The starting design is an antibody Fv that sits across several helices and loops of its target, the biofilm growth-associated repressor. All structures and binding effects here are model predictions, and experiments might show something different.

Target: MKQATDFKLDPMDAAATEAAELLKALSNPGRLRILCALVPGEMSVGDLETALGASQSYVSGQLLRLRNEGLVSCTRDGRNIRYHLADPRVRPLLERIYDIFCPVP

Starting design: VH: QVQLVQSGAEVKKPGASVKVSCKASGYTFTFYLINWMRQAPGQGLEWMGWIWVKYGITKYADKFQGRVTFTLDTSISTAYMELSRLRSDDTAVYYCARSRGYSLLLLMYWGQGTLVTVSS VL: DVVMTQSPLSLPVTLGQPASISCRSSQSVSLGDGVSYLHWYLQKPGQSPQLLIYKASNRFSGVPDRFSGSGSGTDFTLKISRVEAEDVGVYYCMQDVQLPLTFGQGTKLEIK

Co-folded model of the target and the binder:
């Protein structure tokens, strides 16, 4: 099948792999909840344990995964490690997800 | 309809503490954050922090860290802000405002304000 | 901290005339595809602040269409196409891209 002589790429075709990888990172409920909990501000592991009702080992494991994917980063404040969103695309996307699944009364 | 009703005006001396209440109605209290702001006479608005009602997690602006405490009584859908070691420059109208939880901090609904006057 | 700077701080306006208020942030308040975490509030005399415009350009429910917002990054504008008596008060921009939440100094709109 012949293509036109001018190469023309649909922006979504070029972005599809990148978007899919981001969505895959969000496809776990625990990781999604961690990302959502970080929207209003940075959190310690203890804060995230409270927000998720989950063990330190579970939360730390999910944070490592998210950090390796560039979605969160951390800052050391003395002995405390605080996590924050590191990818500027995440918050706008989570807001859209929240609007769809958790409509405000 | 969403409503936040605050406690009445207070007059305090330097060194005292004040506790302002914010009673919520018309929505599920545990689904949202309560933010606290203040506004000194003739001045602009200053964010003091928030409390995530469902979890009791707090964030305080650095300026107030160590002097401010946010608490809750969820049985009566009420948030409290306590400011200690008051100074004359703490004279302000204090506001509570609701923001959404996990994804949005937008301050859509505000209480009517509580004047706290600190004078010797 | 993101510093929000408004101009003018005082804005006397003749009824029926347009008004424009500028807000500049010390760093970008836009994320993702240019989603701007910049909001406008009006505090009418003796009242608490009320939301007018969210995310730079979206009118909140019940806000008249004579109010409009624009801008991105660090430079934002609120416009009132025809000022009415009920528009009197102090206008604040606010960012919620990061903590602490910060407000502009306020622009007092008065009818002259």

H: and L: mark the binder's heavy and light chains, each numbered sequentially, and unprefixed residues are the target's. The heavy chain surrounds P40 and reaches to A51 and Y98, while the light chain meets the stretch from P88 to E95. Each variant is made from and compared with the running best, initially this design.

If H:I57→V is made, would you expect a stronger or weaker binder? Far weaker, by prediction. The CDR-H2 isoleucine rests against M43, D47 and T50, and with valine the binder cannot be placed reliably. Valine is one carbon shorter, so this patch may need isoleucine's full reach.

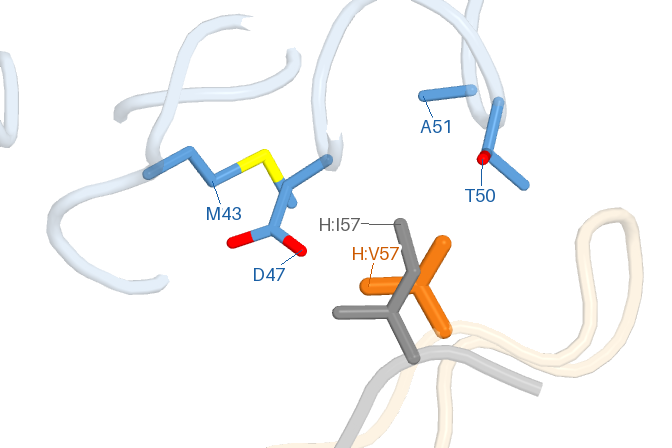
H:I57→V beside M43, D47, T50 and A51, with the old side chain gray, the new one orange and target residues blue. These views use one predicted model apiece and draw its polar contacts as dashes; the description keeps to bonds found in a majority of the models.

So if I introduce H:Y55→H + L:Y37→W, does binding go down? Yes, predicted binding drops. H:Y55 lies against T50 and A51 and hydrogen-bonds to the A51 backbone, while L:Y37 lies against R91 and E95 and hydrogen-bonds to E95. The variant's pose is uncertain, and either swap could be responsible.

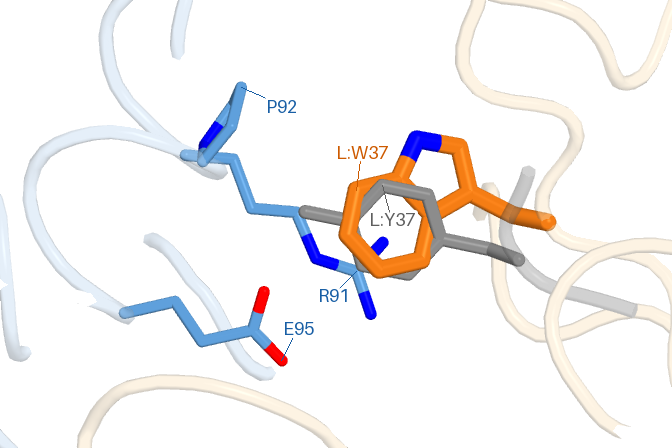
L:Y37→W with R91, P92 and E95.

Could you say whether the binder attaches better after H:W52→Y + H:Y55→F? No, it is expected to attach less well. H:W52 covers A37, P40 and M43, which a smaller ring may do less fully, and phenylalanine lacks the hydroxyl that bonds to A51. No dependable pose emerges, and the two effects cannot be separated.

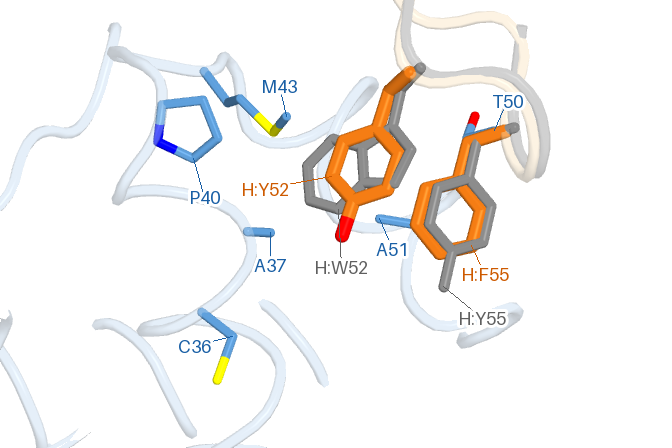
H:W52→Y + H:Y55→F near A37, P40, M43, T50 and A51.

Would L:Y37→W alone make a stronger or weaker binder? A much weaker one, as modelled, with no settled placement. The larger indole probably cannot reproduce tyrosine's fit against R91 together with its hydrogen bond to E95.

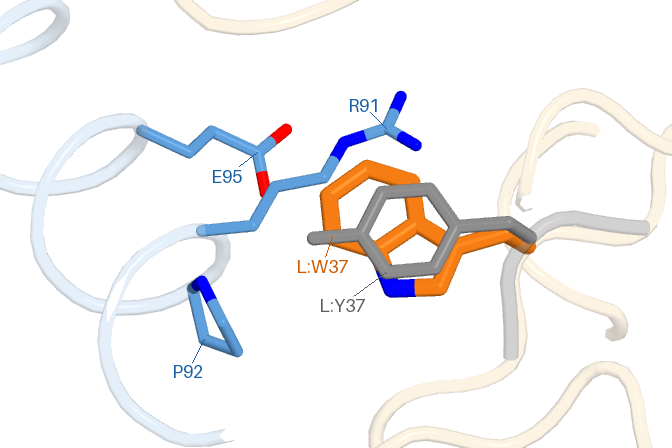
L:Y37→W beside R91, P92 and E95.

If I introduce H:R100→W + H:M108→N, does binding go down? No, computed binding holds steady. H:R100 gives up a salt bridge to D99, and neither new CDR-H3 residue keeps a lasting contact. H:K59 also loses its bridge to D47 and nears the like-charged R82. These bridges may contribute little overall, as is common for exposed charge pairs.

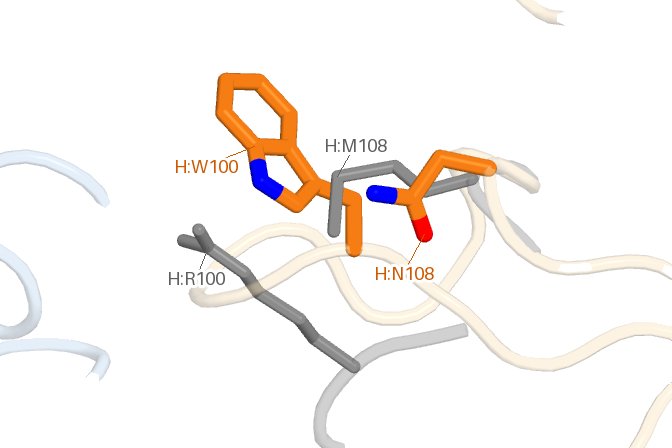
H:R100→W + H:M108→N, with the old binder laid onto the new pose and no target residue near enough to draw.

Does the binder attach better after H:R100→L + L:F60→A? No, it is predicted to attach about as before. Leucine trades the D99 salt bridge for a glancing touch on V104, and L:60 has no stable contact with either side chain. CDR-H3 also loses some packing on C36 and Y98, and H:K59 approaches R82. Again the D99 bridge looks dispensable.

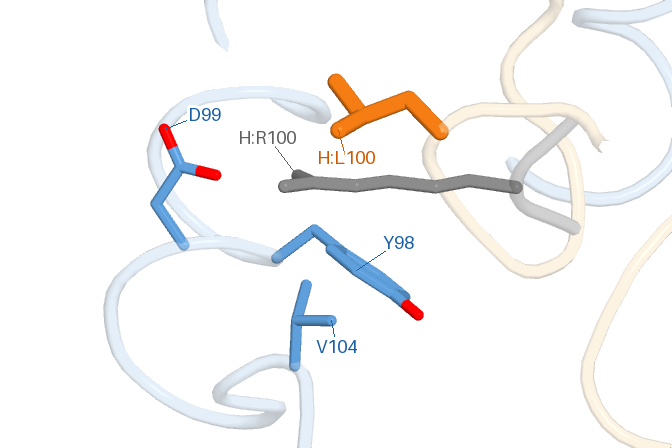
H:R100→L with Y98, D99 and V104.

With L:L31→G + L:K55→T, would you call the binder stronger or weaker? Far weaker, in the prediction. Glycine removes the side chain that lies over P88, R91 and P92, and threonine cannot replace lysine's salt bridge to E95. Either loss could explain why the binder finds no convincing pose.

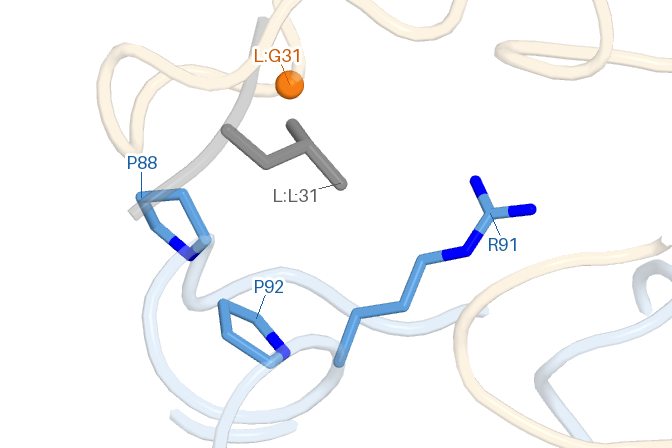
L:L31→G against P88, R91 and P92.

So if I make L:Y37→L + L:D96→I, does binding fall? Yes, modelled binding falls sharply. L:Y37 hydrogen-bonds to E95, and L:D96 in CDR-L3 forms a salt bridge with R91. The new pose is unreliable, but two hydrocarbon side chains would plausibly leave those charges short of partners.

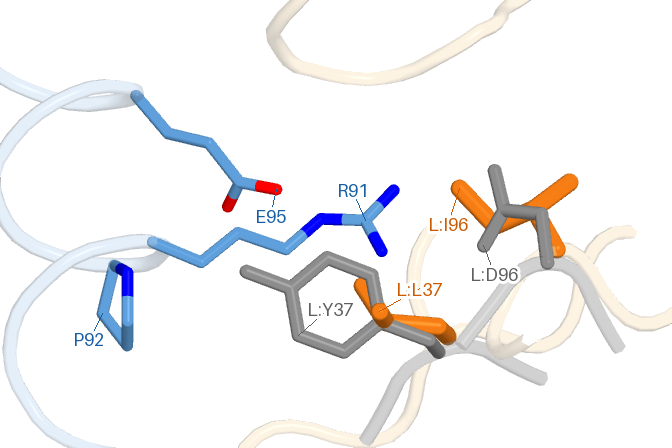
L:Y37→L + L:D96→I near R91, P92 and E95.

Could you say whether H:Y102→F + H:S103→T helps the binder attach? No, it is expected to attach far less well. H:Y102 contacts C36 and Y98, and H:S103 contacts E95 and Y98. Removing a hydroxyl and adding a branch beside the backbone look mild, yet the binder's placement becomes uncertain. The contacts do not explain so large a loss.

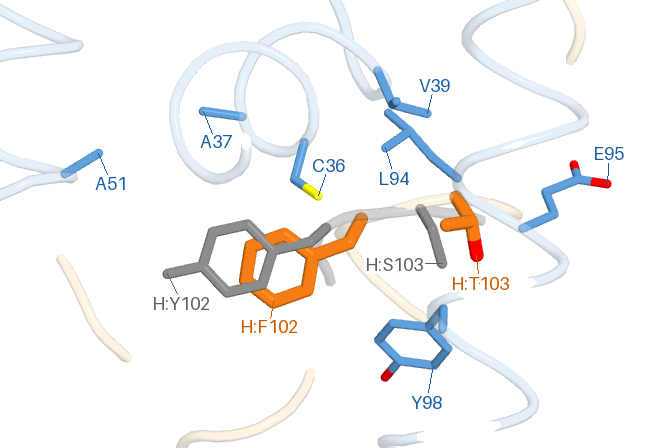
H:Y102→F + H:S103→T among C36, V39, L94, E95 and Y98.

If L:G32→D + L:Y37→R is made, is the result stronger or weaker? Much weaker, as computed, and without a trustworthy pose. L:G32 bonds backbone to backbone with P88, perhaps in a shape that aspartate adopts poorly. Arginine could pair with E95, but it also brings positive charge toward R91. Neither effect is isolated.

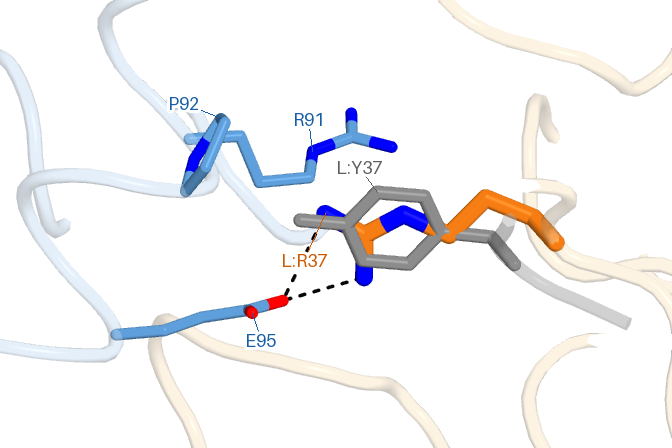
L:Y37→R with R91, P92 and E95.

If I introduce L:Y37→S, does binding go down? Yes, it is predicted to drop. Serine hydrogen-bonds to R91, but the ring's packing and the bond to E95 are gone. Elsewhere L:L31 leaves P88, H:R100 meets Y98 and H:K59 nears R82. A small polar residue apparently does only part of tyrosine's job.

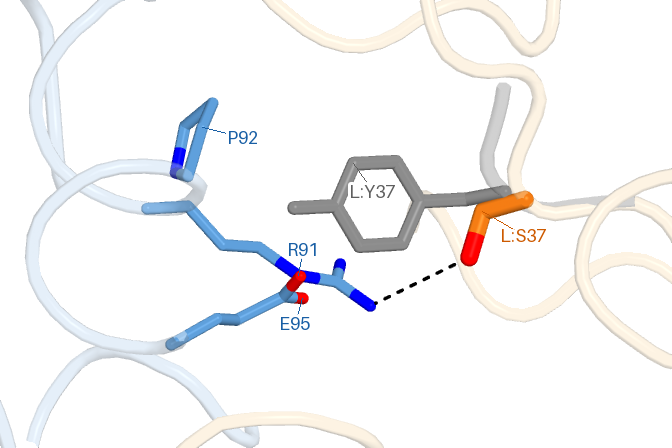
L:Y37→S beside R91, P92 and E95.

After H:L33→R + L:Y37→F, does the binder attach better? No, modelled attachment is far poorer. Arginine puts a charge where leucine touches the nonpolar P40, and phenylalanine keeps the ring but cannot hydrogen-bond to E95. The pose is unresolved, and the loss cannot be assigned to one swap.

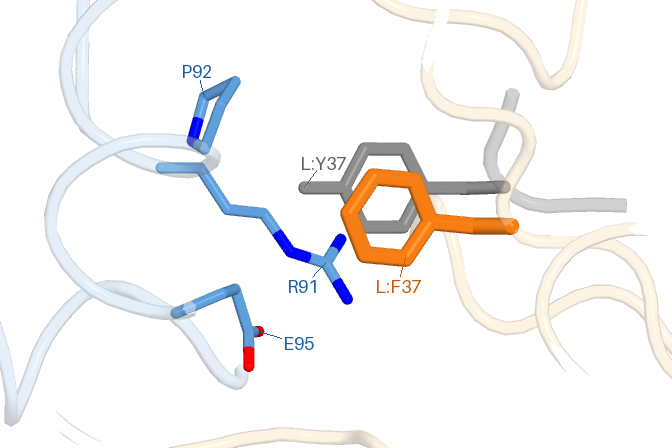
L:Y37→F near R91, P92 and E95.

Would H:Y55→F + H:Y102→I give a stronger or weaker binder? Neither; the prediction is comparable to before. Phenylalanine still rests on T50 and A51 without the hydrogen bond, and isoleucine still meets C36 and Y98. Packing seems sufficient at both sites, which casts suspicion on H:W52→Y in the earlier pairing with H:Y55→F.

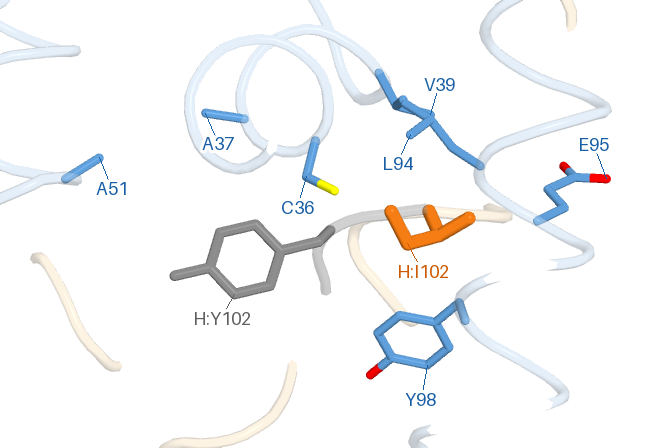
H:Y102→I with nearby residues including C36, V39 and Y98.

So if I introduce H:Y102→R + H:S103→L, does binding go down? No, predicted binding goes up, and this variant becomes the running best. Arginine keeps contact with Y98 but leaves C36, leucine spreads across C36, V39 and Y98, and neighbouring H:L104 takes over the packing on E95. Better filling of this hydrophobic patch is a plausible cause, though neither swap is tested alone.

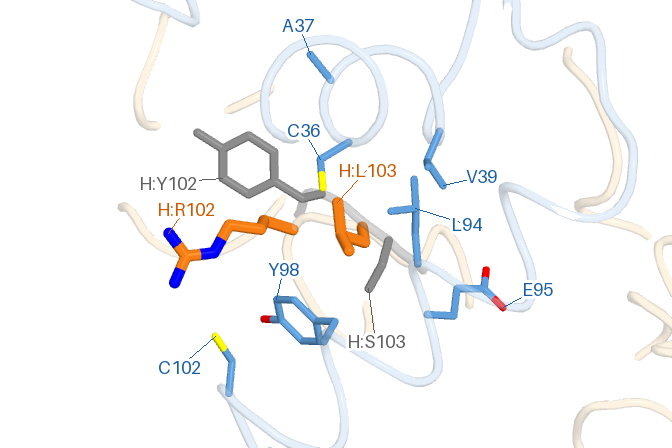
H:Y102→R + H:S103→L among C36, V39, L94, E95 and Y98.

Could you say whether the binder attaches better after H:L33→Y + L:Y37→W? No, it is computed to attach far less well, with no clear pose. Both swaps add bulk, one against P40 and the other against R91 and E95. The tryptophan is already harmful alone in the starting design, so this says little about H:L33→Y.

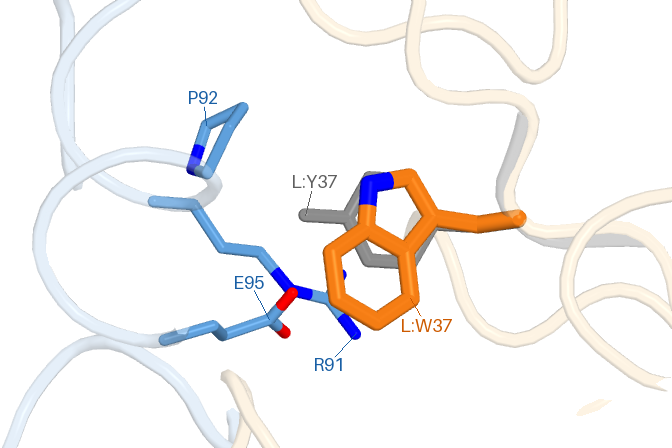
L:Y37→W near R91, P92 and E95, with the variant laid onto the earlier design's pose.

If L:V35→T is made, would you call the result stronger or weaker? Stronger, by prediction, and the swap joins the running best. Valine in CDR-L1 presses on P92, whereas threonine only grazes it, so the contacts do not account for the gain. A hydroxyl on a similarly shaped side chain may suit a partly exposed site.

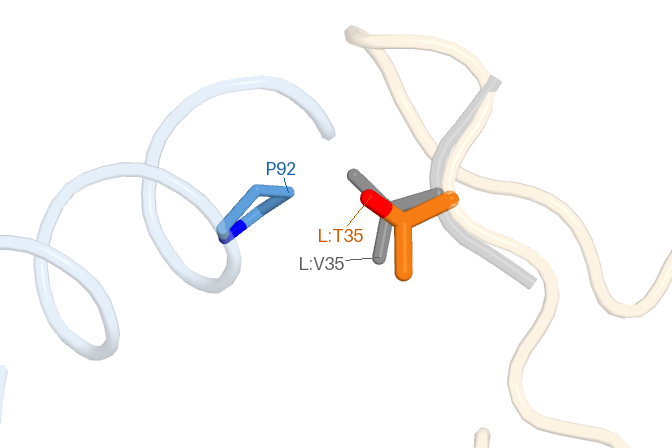
L:V35→T beside P92.

If I now introduce L:Y37→L, does binding go down? Yes, modelled binding drops steeply, and the binder has no reliable placement. Leucine offers neither a flat ring to lay against R91 nor a hydroxyl for E95, suggesting that hydrophobic bulk is not enough here.

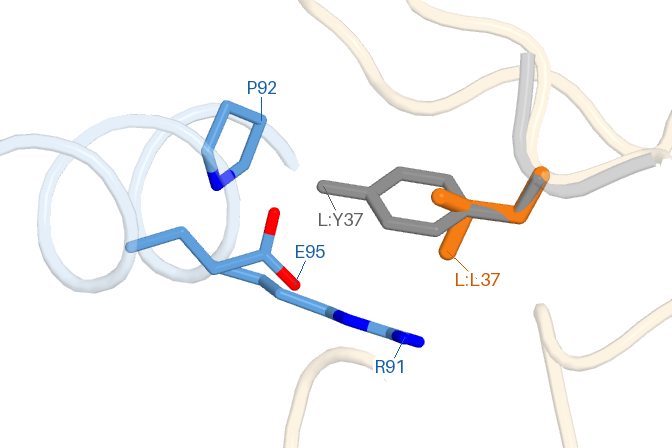
L:Y37→L near R91, P92 and E95, with the variant laid onto the earlier design's pose.

Does the binder attach better after H:Y32→F + L:D33→G? Yes, it is predicted to attach better, and both swaps are kept. Phenylalanine preserves the CDR-H1 contact with V104. Glycine gives up aspartate's contact with P92, and L:T35 now settles against that proline. A less polar ring, a more flexible loop or the removal of a charge could each contribute.

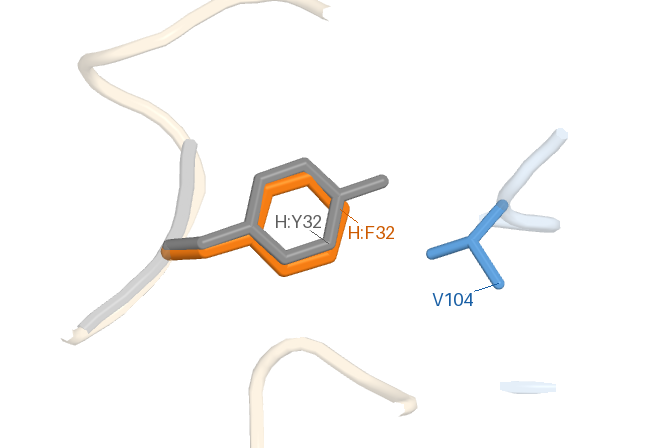
H:Y32→F beside V104.

The best design overall carries H:Y32→F + H:Y102→R + H:S103→L + L:D33→G + L:V35→T. It is predicted to bind far better than the start, with a confidently modelled interface.

Final design: VH: QVQLVQSGAEVKKPGASVKVSCKASGYTFTFFLINWMRQAPGQGLEWMGWIWVKYGITKYADKFQGRVTFTLDTSISTAYMELSRLRSDDTAVYYCARSRGRLLLLLMYWGQGTLVTVSS VL: DVVMTQSPLSLPVTLGQPASISCRSSQSVSLGGGTSYLHWYLQKPGQSPQLLIYKASNRFSGVPDRFSGSGSGTDFTLKISRVEAEDVGVYYCMQDVQLPLTFGQGTKLEIK

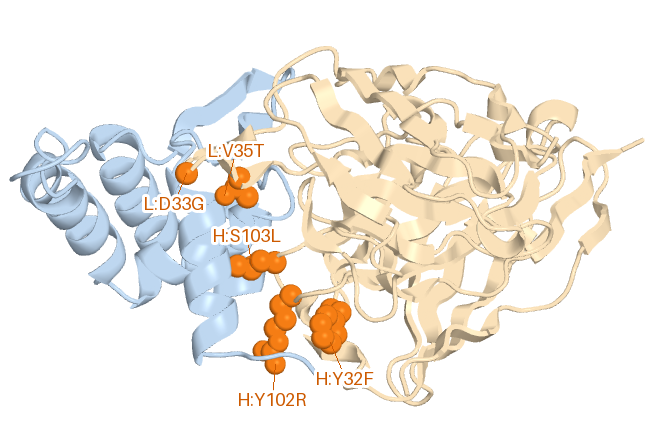
The whole final complex, with the target pale blue, the binder pale orange and side chains that differ from the start as orange spheres.

Against this target, the predictions favor a light chain that combines packing with polar partners for R91 and E95. Tyrosine at L:37 is the clearest preference, since every variant replacing it fares worse. Aspartate at L:96, lysine at L:55, leucine at L:31 and glycine at L:32 also look worth keeping, though the evidence comes from paired swaps. Near P92, threonine is favored at L:35, and glycine at L:33 accompanies a gain.

On the heavy chain, the predictions favor nonpolar coverage: H:L33, H:W50 and H:W52 around P40, isoleucine at H:57 against M43, and aromatic rings at H:55 and H:32. Leucine at H:103, paired with arginine at H:102, covers C36, V39, L94 and Y98. The salt bridge from H:100 and the hydroxyl at H:55 appear optional. The changes to avoid are shortening H:I57, replacing L:Y37 and stripping R91 or E95 of their partners, however conservative a swap may look.